# Designing a nanobody against a BolA family regulator

The target is a BolA family transcriptional regulator from Gammaproteobacteria.

Target sequence: MDPQQIEAILNDNLPLSFVKADGDGSHFQVIAVGDCFDGVSRIKKQKMIYGPLQEHISSGALHALTIKTFTEAQWQKDKKLMFPDLG

Starting nanobody, numbered sequentially rather than by an antibody scheme: QVQLVESGGGSVQAGGSLRLSCAASGSIRSILSIGWFRQAPGKEREGVAALDWNSGSTYYANSVKGRFTVSLDNAKNTVYLQMNSLKPEDTALYYCAAYALNPGRGGLRIGYSYWGQGTQVTVSA

Predicted starting complex, target first:
Amino acid sequence: MDPQQIEAILNDNLPLSFVKADGDGSHFQVIAVGDCFDGVSRIKKQKMIYGPLQEHISSGALHALTIKTFTEAQWQKDKKLMFPDLG
Amino acid sequence: QVQLVESGGGSVQAGGSLRLSCAASGSIRSILSIGWFRQAPGKEREGVAALDWNSGSTYYANSVKGRFTVSLDNAKNTVYLQMNSLKPEDTALYYCAAYALNPGRGGLRIGYSYWGQGTQVTVSA
């Protein structure tokens, strides 16, 4: 399984504004941005991400997944840290 | 893991131009943005310019707006800093850094975790 497949599955199943995945073929890191995460518990956020990927987890194509989620407001705040005092 | 290598530094007279390069290798997909920073002797390191890797949006410090341009060659995974109308106060060691996904023992971290070694720019009056 490659990072692009993970991004495509998540985009197809969740109303995300941005998703980025990276990994080494079996261990992947994902950030997912969307207001679908607003007010949502950590456990439910994990289920929202793992649900669309369940088939690939069960088959062993996806072995480990580290997830970080953002609302759009949280993401815009973090983008300011990328470009501090630059405009 | 991301590796960054700067090049293109040198000496130039005021009013001149230089083009710096920042070649990225390794986990390219982890990169969210590339920033250019500089540090003059006895001063704090400061941000100069940045480029969002995914959108292509560019950002500049007020002191360099209109004179510096950052760009990306996606095919070469290389970010350029074109520096025009150089002034003596632009003299500094210039670094590129990657704002990137950085997996670790405590989970996924995001930040400027990967830095080049720096390239010296010297502008004579």

Every structure and outcome here is a computed prediction, with no laboratory measurement behind it.

## The target's sheet and C-terminal end

Trial 1. Binder L101, in CDR3, rests on I31 in the target's sheet. If we introduce L101V, should we expect the binder to improve?

Result: No, expect a decline. The variant has no reliably predicted pose. Valine is shorter than leucine and may fail to reach the sheet.

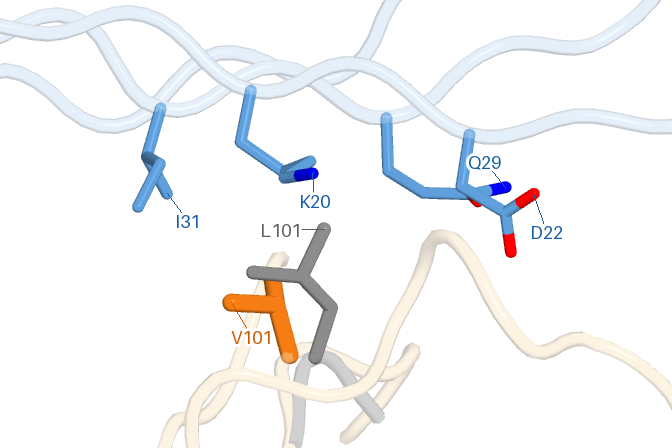
L101V laid onto the earlier pose near target K20, D22, Q29 and I31, with the old side chain gray, the new one orange and target residues blue. Here and below, any dashes link polar atoms that lie close in one sampled model; the discussion ignores those that don't recur across predictions.

Trial 2. Binder A50, in CDR2, sits against target F83. Would A50L be expected to raise or lower binding?

Result: Lower it sharply, most likely. No dependable pose emerges, suggesting that the space beside F83 takes a methyl group but not a leucine.

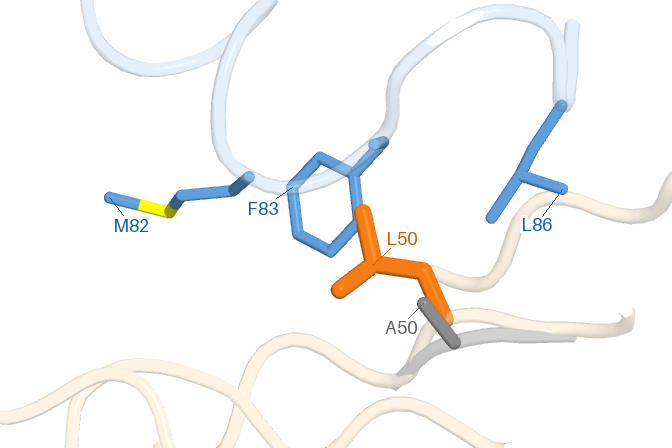
A50L laid onto the earlier pose, with target M82, F83 and L86.

Trial 3. Binder S33, in CDR1, also touches target F83. After S33G, is the binder predicted to bind more or less avidly?

Result: More avidly, it seems, and S33G enters the current lead. Glycine only grazes target M82, but binder Y99 gains a hydrogen bond to the backbone of target D78. Removing the side chain may let the target's C-terminal helix settle closer.

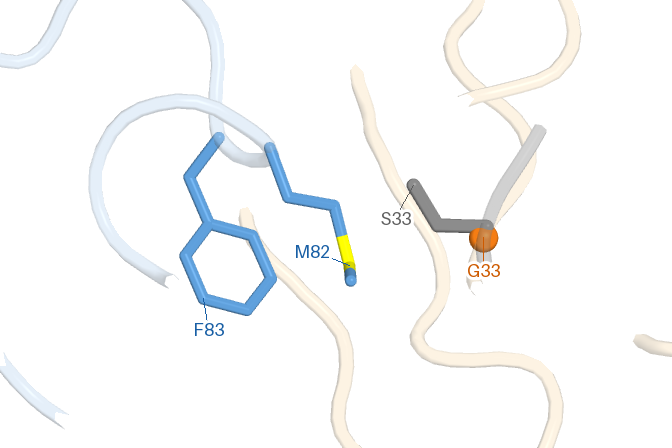
S33G beside target M82 and F83.

Trial 4. In the current lead, CDR2 residue D52 forms a salt bridge with target K79 and touches M82. Does the D52Q version have better predicted binding?

Result: No, predicted binding falls steeply, and the pose becomes uncertain. Glutamine is polar but longer and neutral, so losing the charge pair is a likely cause.

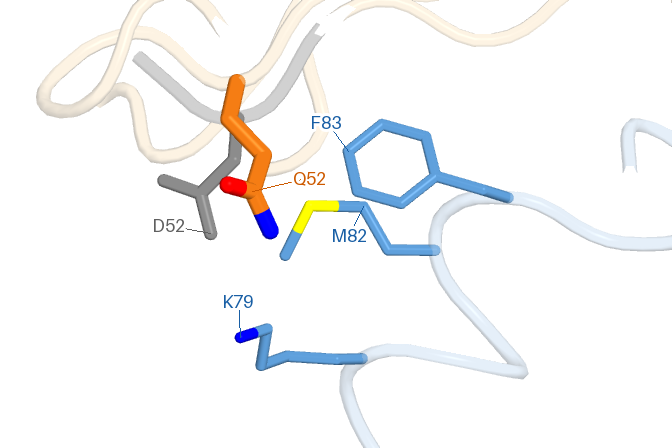
D52Q with target K79, M82 and F83.

## The edges of the sheet

Trial 5. Binder R29, in CDR1, forms a salt bridge with target E7, hydrogen-bonds to the A21 backbone and touches P3, Q4 and D22, while lying near the like-charged K20. Should we expect R29H to improve the binder?

Result: No, expect a decline. Histidine keeps the bond to target A21 and the Q4 contact, and adds packing and a backbone bond with K20, but its link to E7 is only a hydrogen bond. Binder P103 also leaves target Q29, and binder L108 loses its backbone bond to target K68. Arginine's reach and charge seem worth the nearby repulsion.

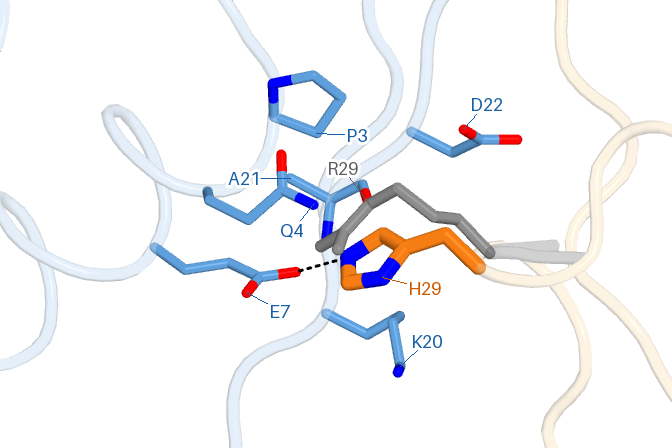
R29H among target P3, Q4, E7, K20, A21 and D22.

Trial 6. Binder L108, in CDR3, lies against target Q29 and K68, with a backbone hydrogen bond to K68. Would L108K be expected to raise or lower binding?

Result: Lower it, most likely. Lysine retains neither packing contact and makes just a backbone bond to target Q29. Despite some new contacts elsewhere, binder Y99 loses target D78 and L81. A positive charge probably sits poorly beside target K68.

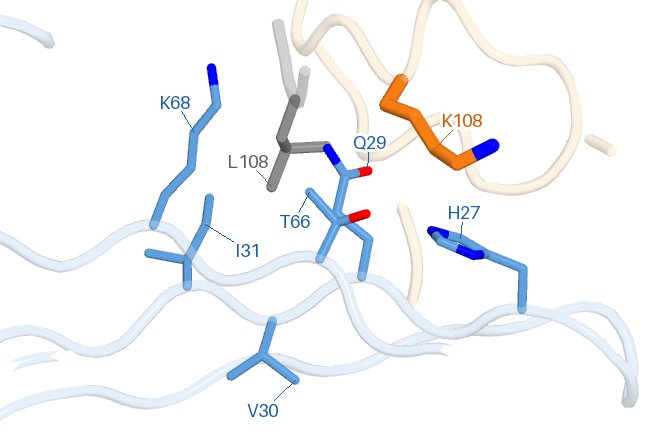
L108K near target Q29, I31, T66 and K68.

Trial 7. The current lead still has L108 against target Q29 and K68. After L108Y, is binding predicted to be more or less avid?

Result: Less avid, it seems, with no convincing pose. Tyrosine adds no charge, so its bulk or rigidity may be the difficulty. Both replacements are consistent with a site that prefers a medium-sized aliphatic group.

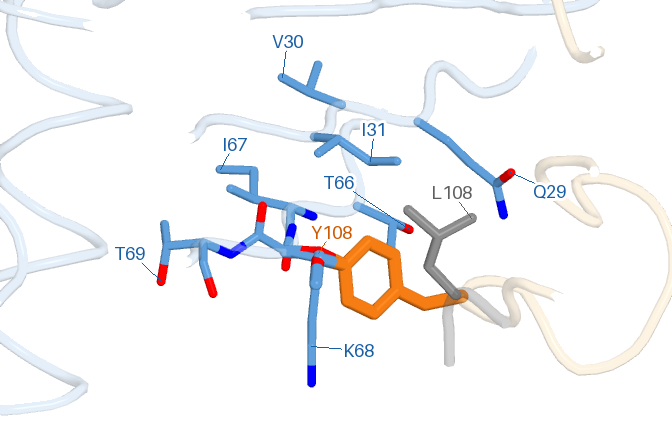
L108Y near target Q29, I31, T66, I67 and K68.

## The C-terminal end and neighbouring strands

Trial 8. Binder A50 contacts target F83. Compared with the current lead, does the A50I version have better predicted binding?

Result: No, predicted binding drops heavily, and the binder cannot be placed with confidence. Isoleucine and leucine branch differently yet fare alike, which points to size as the problem.

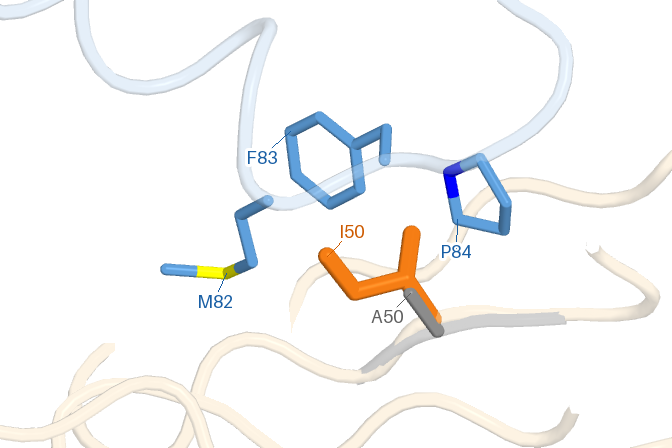
A50I laid onto the earlier pose, with target M82, F83 and P84.

Trial 9. Binder Y59, in CDR2, lies on target F83 and L86. If we introduce Y59W, should we expect an improvement?

Result: No, expect no meaningful change, so Y59 stays. Tryptophan keeps target F83 and trades L86 for P84 and D85. This stretch of the target's tail seems to accommodate either ring without rewarding the larger one.

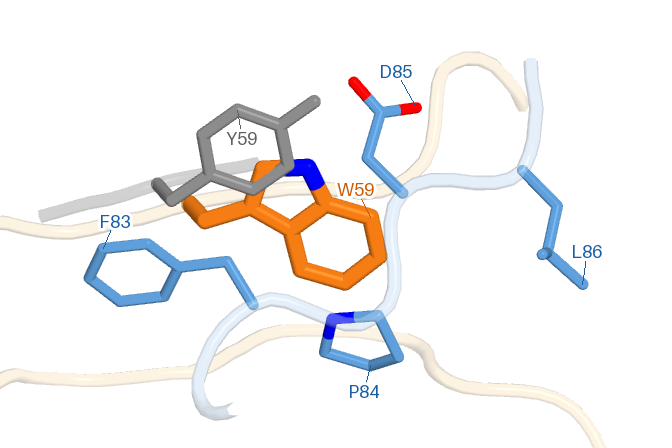
Y59W along target F83, P84, D85 and L86.

Trial 10. Binder D52 pairs with target K79 and touches M82. Would D52H be expected to raise or lower binding?

Result: Lower it greatly, most likely. The pose is unresolved. Histidine, like glutamine, presumably fails because it offers the lysine no negative charge.

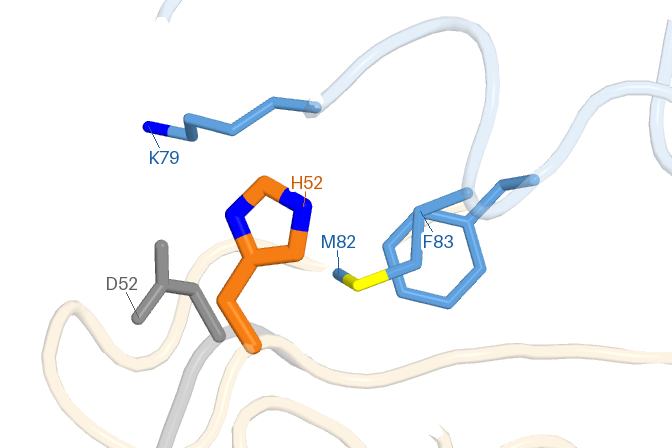
D52H with target K79, M82 and F83.

Trial 11. Binder L51 brushes target M82, and D52 pairs with K79. Binder Y99 bonds to the target's D78 backbone and touches L81 and M82, while binder L108 meets target Q29 and K68. After L51H/D52V/Y99H/L108Q, is binding predicted to be more or less avid?

Result: Far less avid, it seems, and no trustworthy pose remains. The lost salt bridge could be enough, but the four replacements cannot be judged separately.

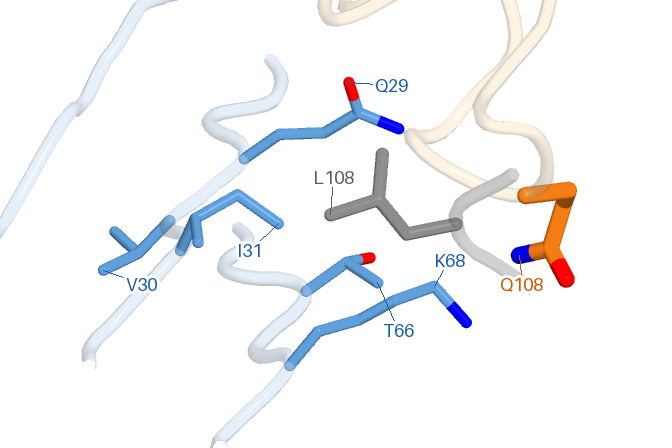
L108Q, one of the four replacements, near target Q29, I31, T66 and K68.

Trial 12. Binder G33 makes slight contact with target M82. Does the G33P version have better predicted binding than the current lead?

Result: No, predicted binding is much weaker, without a settled pose. Proline adds bulk and restricts the backbone. Since glycine also outdoes serine, this position appears to need room, flexibility or both.

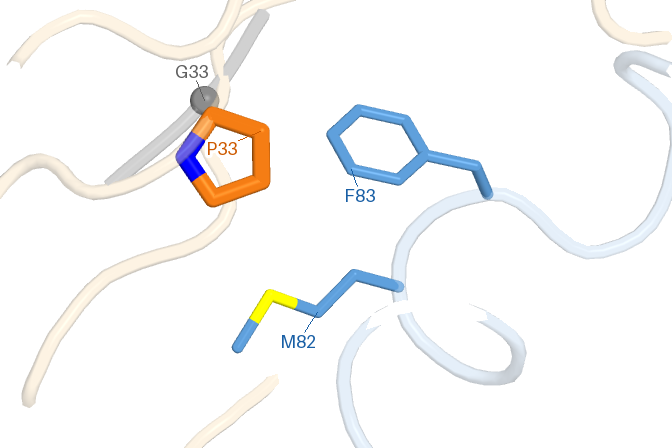
G33P beside target M82 and F83.

Trial 13. Binder D52 still faces target K79 and M82. If we introduce D52Y, should we expect the binder to improve?

Result: No, expect a severe decline. The pose is again unreliable. An aromatic ring could in principle lie against lysine or methionine, but apparently cannot stand in for a short, charged side chain.

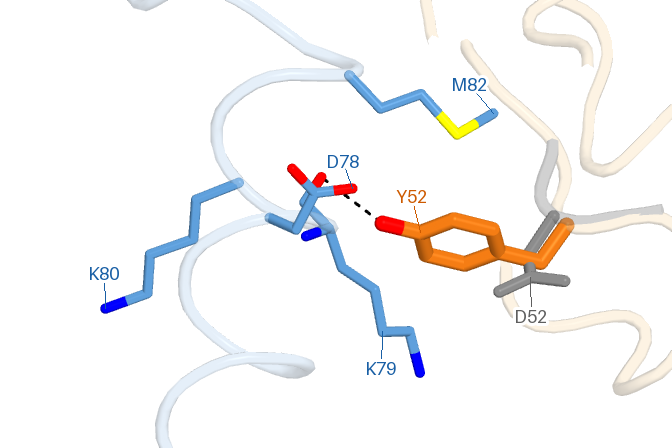
D52Y near target D78, K79, K80 and M82.

Trial 14. Binder L32, in CDR1, nestles against target F18 and I31. Would L32W be expected to raise or lower binding?

Result: Lower it markedly, most likely. No firm pose is found. The patch is hydrophobic, so the likelier fault is that tryptophan is too large for it.

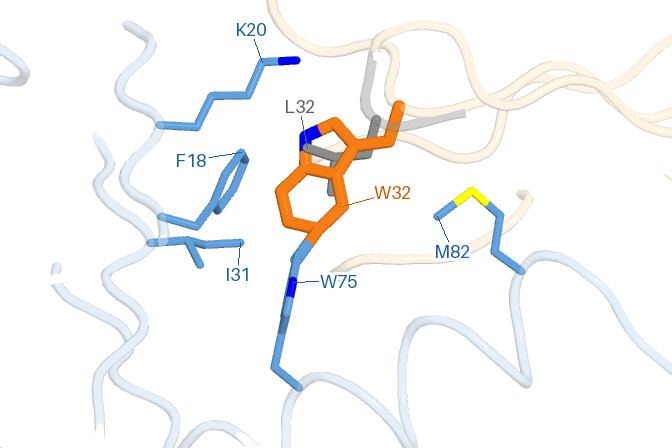
L32W among target F18, K20, I31, W75 and M82.

Trial 15. Binder L51, D52 and Y99 meet the target's helix from D78 to M82, and binder P103 touches target Q29. After L51N/D52R/Y99D/P103T, is binding predicted to be more or less avid?

Result: Much less avid, it seems, with the pose in doubt. Arginine could repel target K79, and aspartate removes a ring while bringing negative charge near target D78. Neither explanation is isolated here.

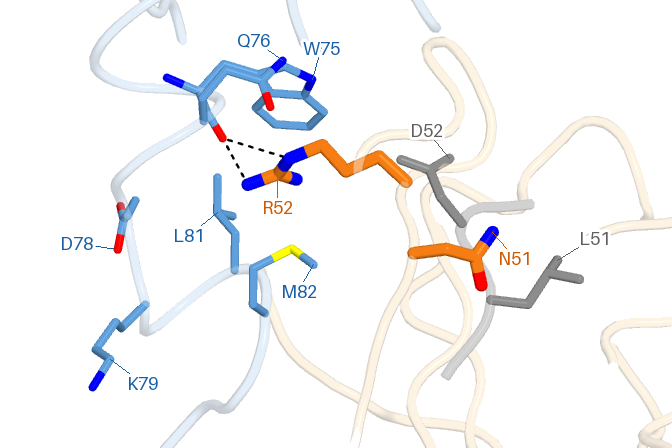
D52R and L51N near target W75, D78, K79, L81 and M82.

## CDR3 and its surroundings

Trial 16. Binder L101 touches only target I31. Does the L101F version have better predicted binding than the current lead?

Result: Yes, predicted binding improves greatly, and L101F joins S33G in the current lead. The ring covers target K20, D22, Q29 and I31. Binder L32 shifts from target I31 to W75, and framework residues F37 and A61 pick up target P84 and L86, although binder L108 loses its backbone bond. The order of valine, leucine and phenylalanine suggests that this site rewards broad coverage.

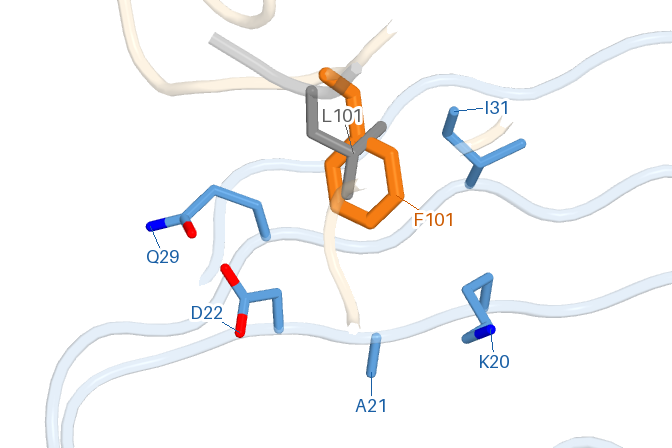
L101F over target K20, A21, D22, Q29 and I31.

Trial 17. Binder Y59 now touches target F83, and binder Y99 bonds to the target's D78 backbone while resting on L81 and M82. Binder R105 has no consistent contact, and binder L108 lies on target Q29, I31, T66 and K68. Should we expect Y59E/Y99W/R105Y/L108I to improve the binder?

Result: Yes, improvement is expected, and all four enter the current lead. E59 keeps target F83, W99 swaps the hydrogen bond for packing on target D78, and I108 adds target I67. Y105 has no lasting contact either. Binder L32 loses target W75, and binder N54 loses its hydrogen bond to target K20. Better packing may outweigh these losses, but no single replacement can be credited.

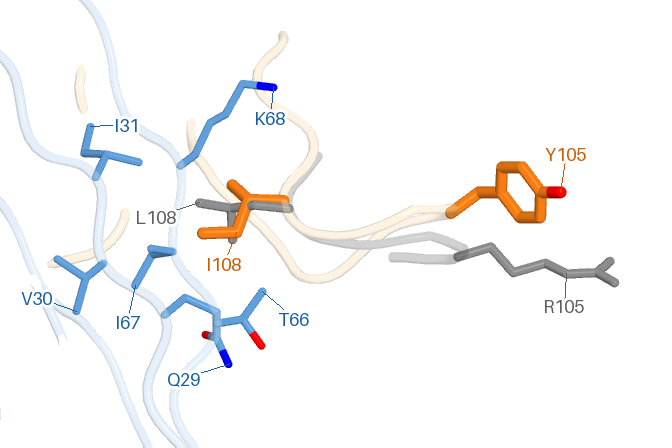
L108I and R105Y, with target Q29, V30, I31, T66, I67 and K68.

Trial 18. Binder F101 spans target K20, A21, D22, Q29 and I31. Relative to the current lead, would F101L be expected to raise or lower binding?

Result: Lower it, most likely, so F101 stays. Leucine reaches only target I31, and small gains and losses elsewhere do not make up the difference. This supports the value of the ring in a second background.

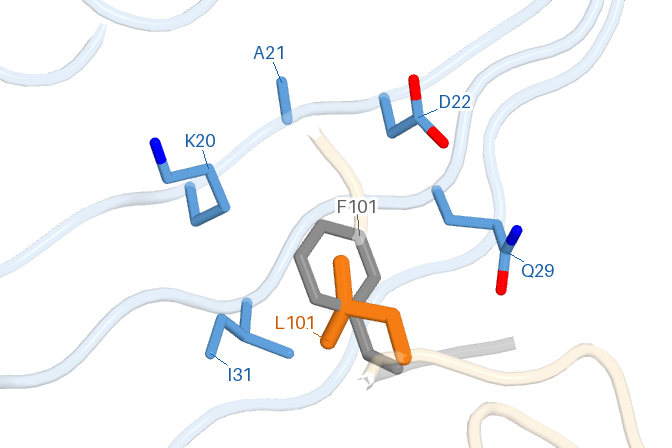
F101L over target K20, A21, D22, Q29 and I31.

## What the target wants from a binder

The best design carries S33G/Y59E/Y99W/L101F/R105Y/L108I. It has a confidently modelled interface and is predicted to bind far better than the starting nanobody.

Final sequence: QVQLVESGGGSVQAGGSLRLSCAASGSIRSILGIGWFRQAPGKEREGVAALDWNSGSTEYANSVKGRFTVSLDNAKNTVYLQMNSLKPEDTALYYCAAWAFNPGYGGIRIGYSYWGQGTQVTVSA

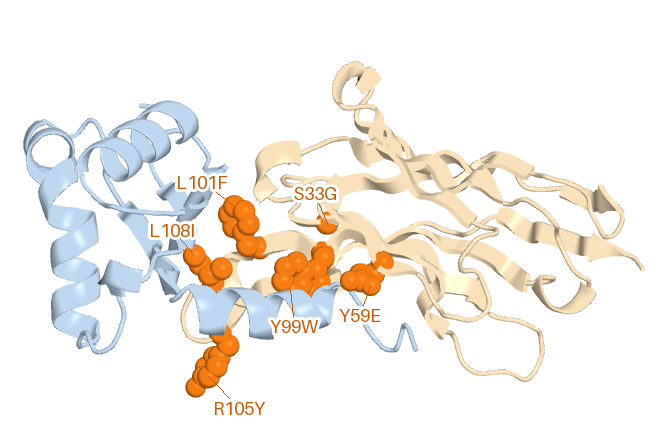
The final complex, with the target pale blue, the binder pale orange and side chains that differ from the start as orange spheres.

On the target's sheet, the predictions favor a broad aromatic ring at binder position 101, covering target K20 to D22, Q29 and I31. Beside it they favor leucine or isoleucine at binder 108 and leucine at binder 32. At the target's C-terminal helix, the better designs keep an aromatic residue at binder 99, though that position is never varied alone. Binder 59 appears more tolerant.

The predictions also favor two charge pairs, binder D52 with target K79 and binder R29 with target E7. Near target M82 and F83 they favor leaving room, with glycine at binder 33 and alanine at binder 50. The binder changes to avoid are losing either salt bridge, adding bulk at 32, 33 or 50, shrinking 101, and placing lysine or tyrosine at 108.